# Fitting a nanobody to a bacterial transglutaminase superfamily protein

How does a binder cover greasy side chains when charges of both signs sit right beside them? That is the problem posed by this site on a transglutaminase superfamily protein from Thermosporothrix hazakensis. Its helices and strands mix leucine, valine and aromatic rings with arginine and glutamate, and any polar group that gets covered needs a partner to replace the water it loses.

The target, which may be one domain of the protein: MTGYLSHEEALPAVTPLQRGKALLVTAQVLLRLHLLRLRRDAAKEWQYVHRCLDMPHNRMLLEHLSPEKLFRFLRHELLWCQLVTQCIMPHALCLERSLAFCVYLQTLGVPAQMVIGRNLFGKLDEYPFHAWVEVAGIVGNDIAEVQTGYAVVERIP

The starting nanobody: DVQLVESGGGLVQPGGSLRLSCAASGRNFGTAAMGWFRQAPGKEREFVVAISWSGRTNDAVSLEGRFTISRDNAKNTVYLQINSLRPEDTAVYYCASIHFVPSPDGNGYDFKDYWGQGTLVTVSS

Predicted starting complex, target first:
């Protein structure tokens, strides 16, 4: 009987030090992104986005979490990431918000990916692109339907 | 601006293979994501496969890995290899390039796509 309860592991604890580091790194990335925008060089900004996102070496052990528990963890951490994003870049759109959250999670050791999608069903006059964050197939900062409503054209890393 | 020209379409028999090409003109082709889409008569356009700026590929799961994208940045060309062709693969195949560009309102950055004219692939039944 006790064995089945042990597979319902508690979510990884994020210490105040770990969260503080993740918030700081996220703020630094957003500030550098803002400075690069002053240069008006889209290619260099895009290269910077790619360099910011890497799989963490010391990964958080997420493989045994239920999808529901992983989703709850991601939504909890999103709230913290949104605070720093609002402070640094209050008019951030889906791309900047997704970059920030991906950097935040990766700094915590979470193997997050930023995903860029092209709308499959949009009209000619609608903006056809969206960005979101995925961890182990779970959408962390959007509704799950983005995975079926968009063709994935970029996944970083 | 980017111009895309697809080639290599035609009539093929079921079980056959075909290689489509998409020649691109434009600055920084190697920094663009490239994709193939298709549209069968009477159907909506659907995603086939994409290759990211860094070379990572992503394909539609329903196509069972029969479609492979590759790129040759020296020739500014992207390829679509189609294997084990089936009659339901009959469609116009479109090449698209997706670029990270300055936002039109001058506030931030954005994505812009460019599309080729398409090349028809017909698989005989």
């Amino acid at each position: 009987m006790t064995g089945y309860l042990s597979h319902e592991e508690a979510l990884p604890a994020v210490t105040p030090l770990q969260r503080g580091k993740a918030l700081l790194v996220t703020a630094q990335v957003l500030l550098r992104l803002h400075l690069l925008r002053l240069r008006r060089d889209a290619a260099k900004e895009w290269q910077y986005v790619h360099r910011c996102l890497d799989m963490p070496h010391n990964r958080m052990l997420l493989e045994h979490l239920s999808p529901e528990k992983l989703f709850r963890f991601l939504r909890h951490e999103l709230l913290w990431c949104q605070l720093v994003t609002q402070c640094i870049m209050p008019h951030a759109l889906c791309l900047e918000r997704s970059l920030a959250f991906c950097v935040y999670l990766q700094t915590l050791g979470v193997p997050a990916q930023m995903v860029i999608g092209r709308n499959l069903f949009g009209k000619l006059d609608e903006y056809p692109f969206h960005a979101w964050v995925e961890v182990a197939g779970i959408v962390g900062n959007d509704i799950a339907e983005v995975q079926t409503g968009y063709a994935v054209v970029e996944r970083i890393p | 601006d980017v111009q895309l020209v697809e080639s290599g379409g035609g009539l093929v028999q079921p079980g056959g293979s075909l290689r489509l090409s998409c020649a691109a003109s434009g600055r920084n082709f190697g920094t663009a994501a490239m994709g193939w889409f298709r549209q069968a008569p009477g159907k909506e356009r659907e995603f086939v496969v994409a290759i990211s700026w860094s070379g990572r590929t992503n394909d539609a799961v329903s196509l069972e890995g029969r479609f492979t994208i590759s790129r040759d940045n020296a020739k500014n060309t992207v390829y679509l290899q189609i294997n084990s062709l089936r009659p339901e693969d009959t469609a116009v195949y479109y090449c698209a390039s997706i670029h990270f560009v300055p936002s039109p309102d001058g506030n931030g950055y954005d994505f812009k796509d460019y599309w080729g004219q398409g090349t028809l692939v017909t698989v005989s039944s």

Numbering is sequential along each chain, with no antibody scheme, and residues belong to the nanobody unless marked as the target's. All structures, and all verdicts on whether binding rises, falls or holds, come from computation rather than measurement.

At the start, CDR3 sets F100 and F111 against target W46 and L95, while CDR2 reaches the strand around target V152. Each candidate is built on the best design so far, the baseline, and compared with it.

Candidate 1. I98L/Y109R, both in CDR3, comes out behind in the prediction. Leucine keeps the contacts that isoleucine makes with target F129 and V153. The arginine, however, gives up the tyrosine's place among target R37, R40, D41, A42 and E45, including a backbone hydrogen bond, and lies against target Y127. Framework R45 also ends up near the like charge of target R118. Position 109 looks the likelier cause, though the pair cannot be separated.

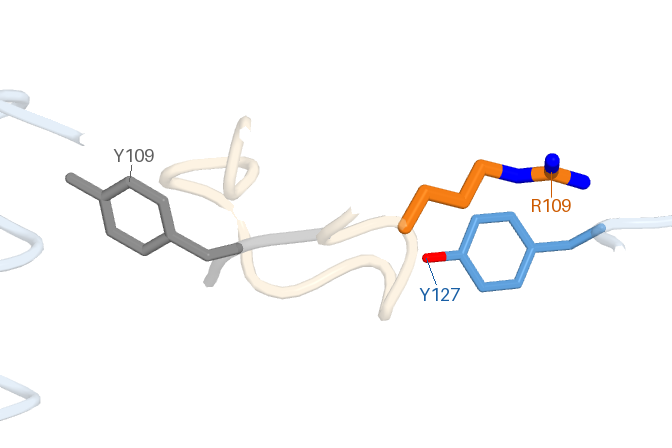
Y109R near target Y127, with the old binder laid onto the new pose; in close-ups the old side chain is gray, the new one orange and target residues blue. Only one of the repeated predictions is pictured each time, with dashes for its possible hydrogen bonds; the text goes by what most predictions agree on, which may be fewer bonds.

Candidate 2. With N107R in CDR3, computed binding stays about level. The asparagine has no consistent contact, and the arginine only grazes target R37. A side chain left mostly in water probably has little to gain or lose, and the starting design remains the baseline.

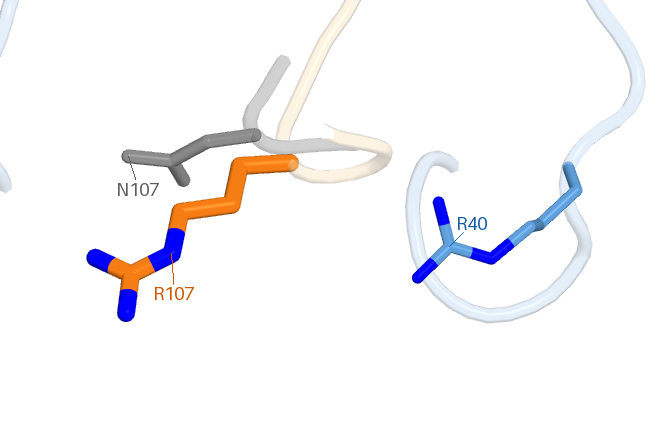
N107R, shown with target R40.

Candidate 3. I98R/K112G in CDR3 falls far behind in the prediction. I98 sits against target F129 and V153, whereas K112 only brushes the former. The new complex cannot be placed reliably, so there are no new contacts to read. Forcing a charge onto that hydrophobic patch is a plausible cause, but glycine might also loosen the loop.

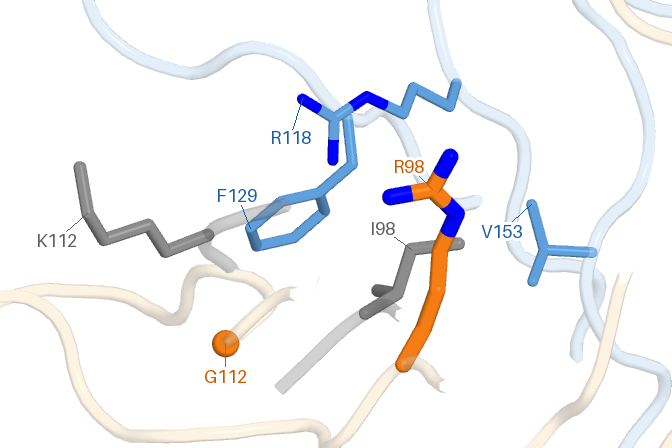
I98R/K112G, with target R118, F129 and V153.

Candidate 4. R56F in CDR2 sends computed binding up. The arginine rests on target R155 and hydrogen-bonds to the backbone of target P157. Phenylalanine trades that bond for a broad contact along the target strand from V152 to R155, while S52 gains a hydrogen bond to target E154 and A32 meets target W46. A flat, neutral ring probably suits this strand better than a positive charge next to another arginine. R56F enters the baseline.

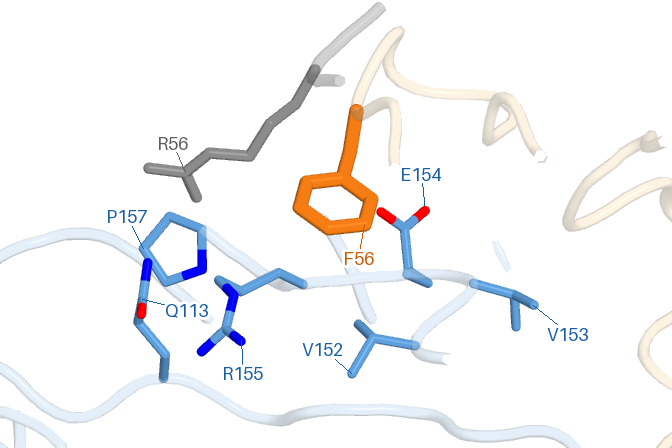
R56F, with target Q113, V152 through R155, and P157.

Candidate 5. F100V in CDR3 sends computed binding down sharply. The phenylalanine touches target A42, E45, W46 and L95, but valine reaches only A42 and W46 of that group. New contacts from A33 and N107 do not make up for it. Both side chains are hydrophobic, so this spot appears to need the ring's size and shape as well.

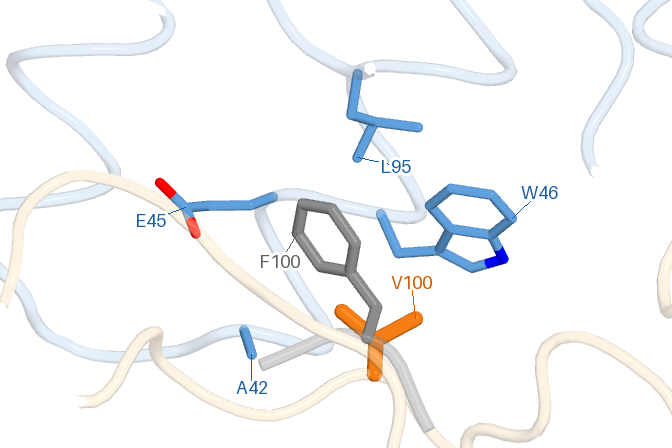
F100V among target A42, E45, W46 and L95.

Candidate 6. For S52W/Y109Q, in CDR2 and CDR3, the prediction is a steep drop. In the current baseline, S52 hydrogen-bonds to target E154, and Y109 lies among target L33, R37, E45, L95 and E96. After the mutations, no dependable pose emerges. Tryptophan may be too bulky for the serine's space, glutamine may cover too little of the tyrosine's, or both.

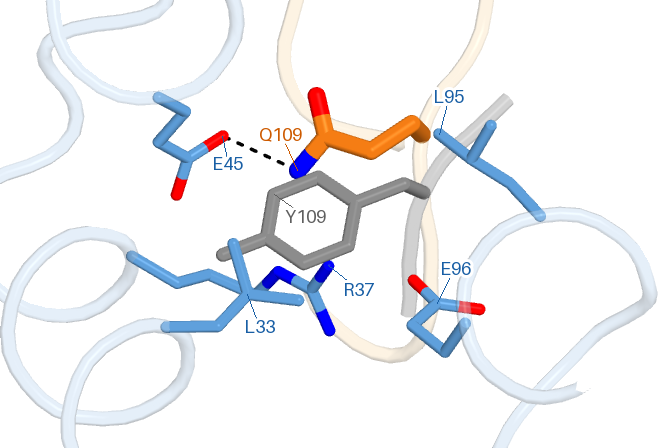
Y109Q, with target L33, R37, E45, L95 and E96.

Candidate 7. T31P in CDR1 lands far behind in the prediction. Threonine makes only glancing contact with target W46, and proline makes no steady contact. The whole pose shifts, and P102 now touches target A42. So small a lost contact hardly explains the result; proline, which restricts the backbone and lacks an amide hydrogen, may be reshaping the loop.

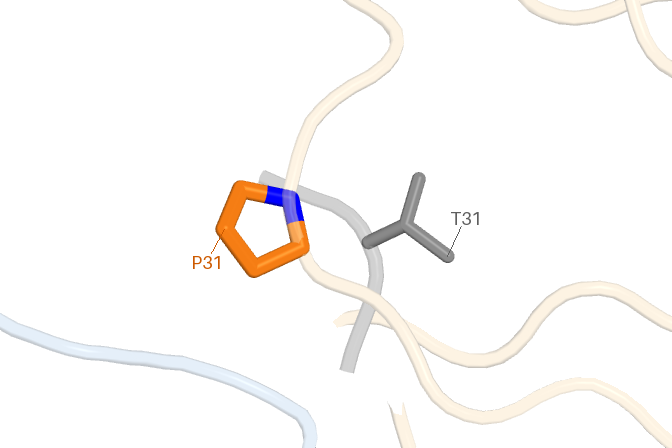
T31P, with the old binder laid onto the new pose and no target residue near enough to draw.

Candidate 8. Computed binding goes down with F56R/G108T, in CDR2 and CDR3. The restored arginine leaves the strand and touches only target P157, and both S52 and S54 lose their hydrogen bonds to target E154. T108 gains one to target R37, where glycine was only in passing contact. The result agrees with the earlier preference for phenylalanine at 56, and leaves the effect of T108 unknown.

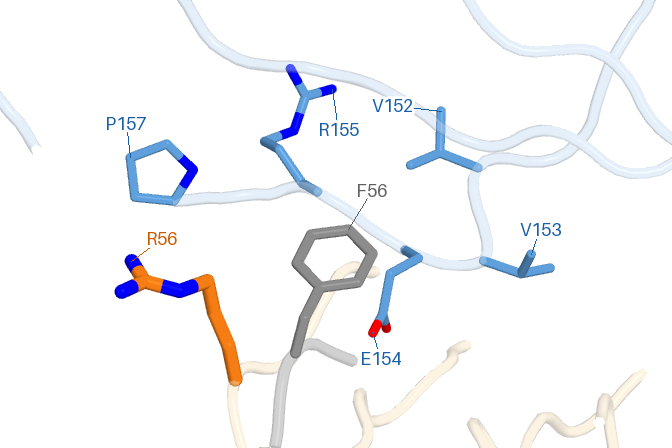
F56R, with target V152 through R155 and P157.

Candidate 9. G30S in CDR1 trails the baseline in the prediction. Glycine skims target A42 and A43, while serine has no lasting contact. Farther off, S52 and S54 lose their hydrogen bonds to target E154 and A32 leaves target W46, although A50, W53 and F111 gain contacts. The local change explains little, but the loop may depend on a backbone shape that glycine adopts more easily.

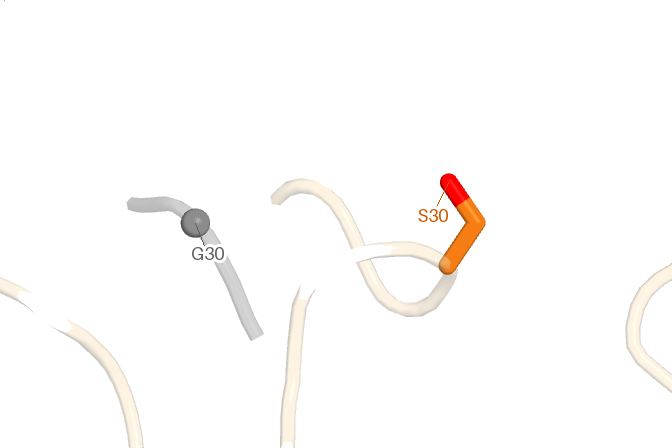
G30S, with the old binder laid onto the new pose and no target residue within drawing range.

Candidate 10. I98V/G106S in CDR3 lowers computed binding. One carbon shorter, valine keeps target F129 but no longer reaches target V153, and F56 loses its hold on target V153 and E154. Position 106 merely swaps a faint contact with target R37 for one with target R40. Thinner packing around the strand is a reasonable explanation, though neither mutation is tested alone.

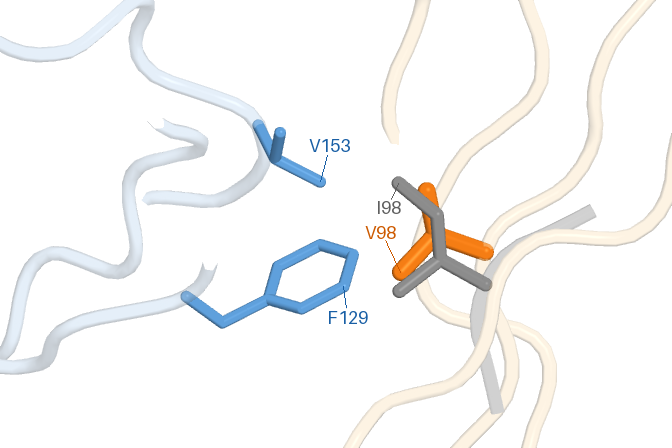
I98V beside target F129 and V153.

Candidate 11. N107R, now on the baseline carrying F56, comes out ahead in the prediction. Here the asparagine already touches target H91, and arginine keeps that contact while adding a hydrogen bond. The G108 backbone also bonds to target R37, and A33 and A50 settle against target V153. The mutation that made little difference in candidate 2 probably helps because the loop now offers it a partner. It is carried forward.

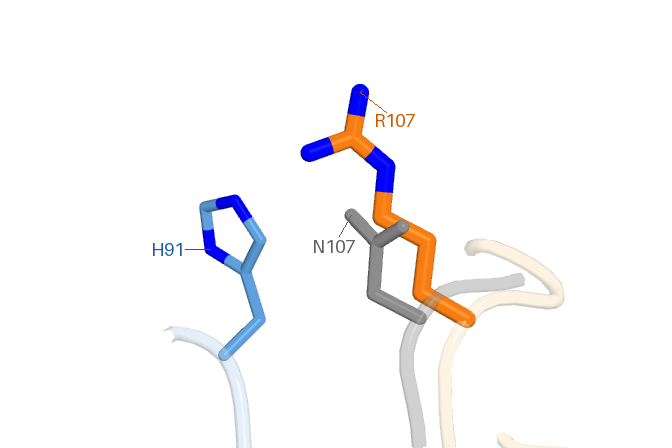
N107R next to target H91.

Candidate 12. With D113W in CDR3, computed binding goes down. Aspartate forms a salt bridge with target R118 and touches target F129. Tryptophan lies against both but cannot pair with the charge. Contacts elsewhere reshuffle, with T31, F37 and W53 gaining and A33, F47 and A50 losing. The extra surface apparently does not repay the lost salt bridge.

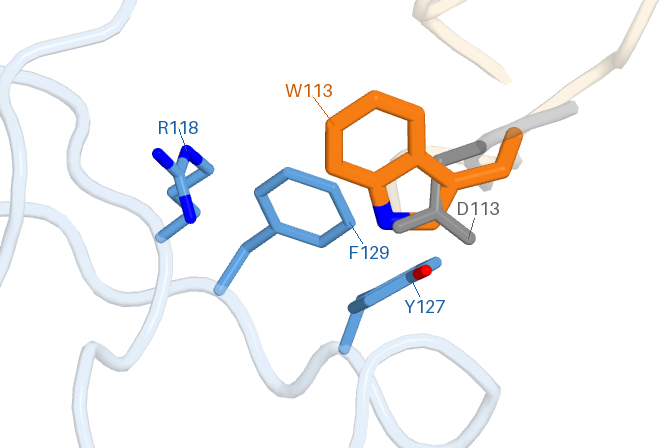
D113W, with target R118, Y127 and F129.

Candidate 13. A33T/P102Y, in CDR1 and CDR3, moves ahead in the prediction. Threonine keeps alanine's contact with target V153 and adds hydrogen bonds to that residue's backbone and to target E154, which S52 releases. Where proline touches only target R37, tyrosine spreads over target R37, R40, A42 and E45, hydrogen-bonding to target E45 and the backbone of target D41 and A42. Both new side chains combine a nonpolar surface with a hydroxyl, a sensible match for this mixed site. The credit cannot be divided, and both join the baseline.

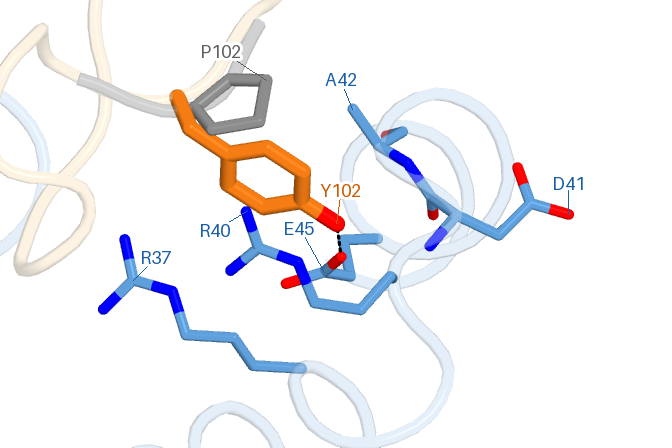
P102Y among target R37, R40, D41, A42 and E45.

Candidate 14. D113N in CDR3 brings a large fall in computed binding. Asparagine has nearly the same shape and still touches target F129, but the salt bridge with target R118 becomes a neutral hydrogen bond. S54 also loses its bond to target E154, and the R107 and G108 backbones lose theirs to target R37. With two different neutral replacements predicted to do worse, the negative charge itself seems to matter.

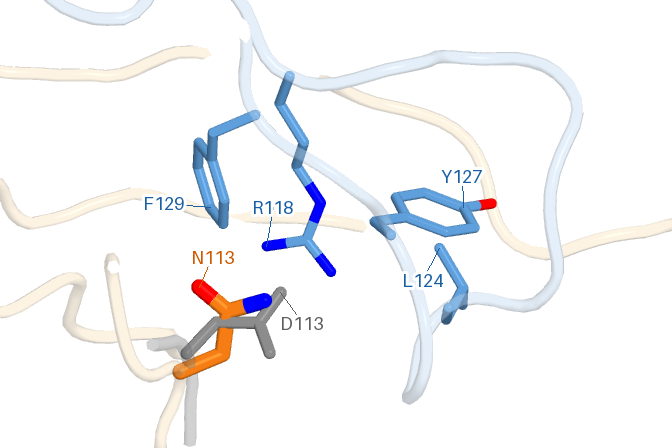
D113N, with target R118, L124, Y127 and F129.

Candidate 15. F100V/Y109R in CDR3 ends up far behind in the prediction. V100 retains only target W46 of the ring's former partners. R109 stays in the tyrosine's niche and forms salt bridges with target E45 and E96, but also approaches the positive charge of target R37. F100V alone was enough for a large predicted loss earlier, so the arginine's own effect is unclear; its salt bridges do not rescue the pair.

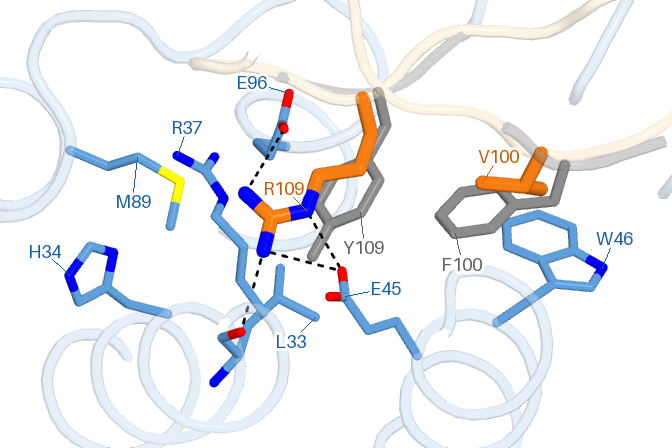
F100V/Y109R, with target L33, H34, R37, E45, W46, M89 and E96.

Candidate 16. D110W in CDR3 leaves computed binding essentially unchanged. Aspartate only grazes target F129, while tryptophan lies against target Y127. F37 and F111 pick up contacts, but S54 loses its hydrogen bond to target E154. Gains and losses may roughly cancel, and the baseline keeps D110.

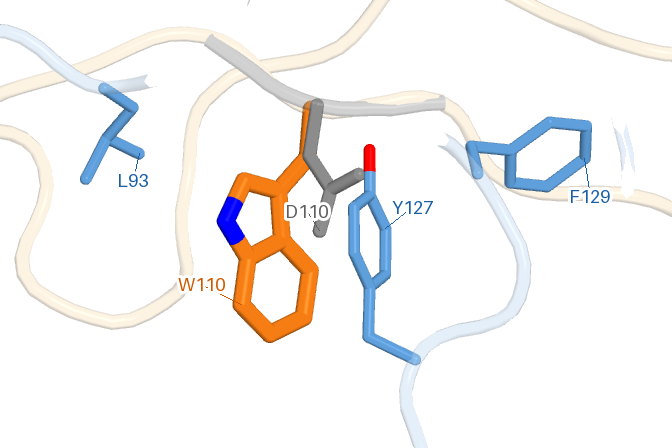
D110W, with target L93, Y127 and F129.

The best design overall is candidate 13, carrying A33T/R56F/P102Y/N107R. Its interface is modelled with confidence, and it comes out far ahead of the starting nanobody in the prediction.

The final sequence: DVQLVESGGGLVQPGGSLRLSCAASGRNFGTATMGWFRQAPGKEREFVVAISWSGFTNDAVSLEGRFTISRDNAKNTVYLQINSLRPEDTAVYYCASIHFVYSPDGRGYDFKDYWGQGTLVTVSS

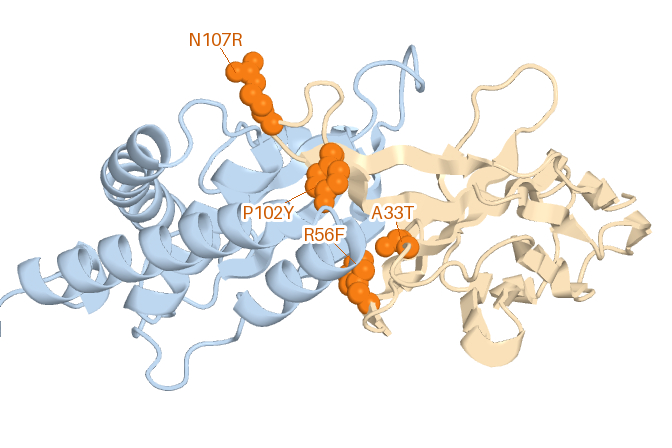
The whole final complex, with the target pale blue, the binder pale orange and side chains that differ from the start as orange spheres.

What does this target want from a binder? The predictions favor broad aromatic side chains at two places: F100 against target W46 and L95, and F56 along the target strand from V152 to R155. They also favor a negative charge at 113 facing target R118, and arginine at 107 once it can reach target H91. T33 and Y102 are favored as a pair, combining packing with hydrogen bonds near target E154 and E45. I98 and Y109 are worth keeping, though neither was changed alone, and W53 and F111 provide further packing but were never varied.

The predictions argue against shrinking F100, neutralizing D113, returning arginine to 56, or disturbing CDR1 with serine at 30 or proline at 31. Added bulk at 110 brings no clear benefit. On this surface, the favored designs cover the hydrophobic patches while giving the neighboring polar groups a partner.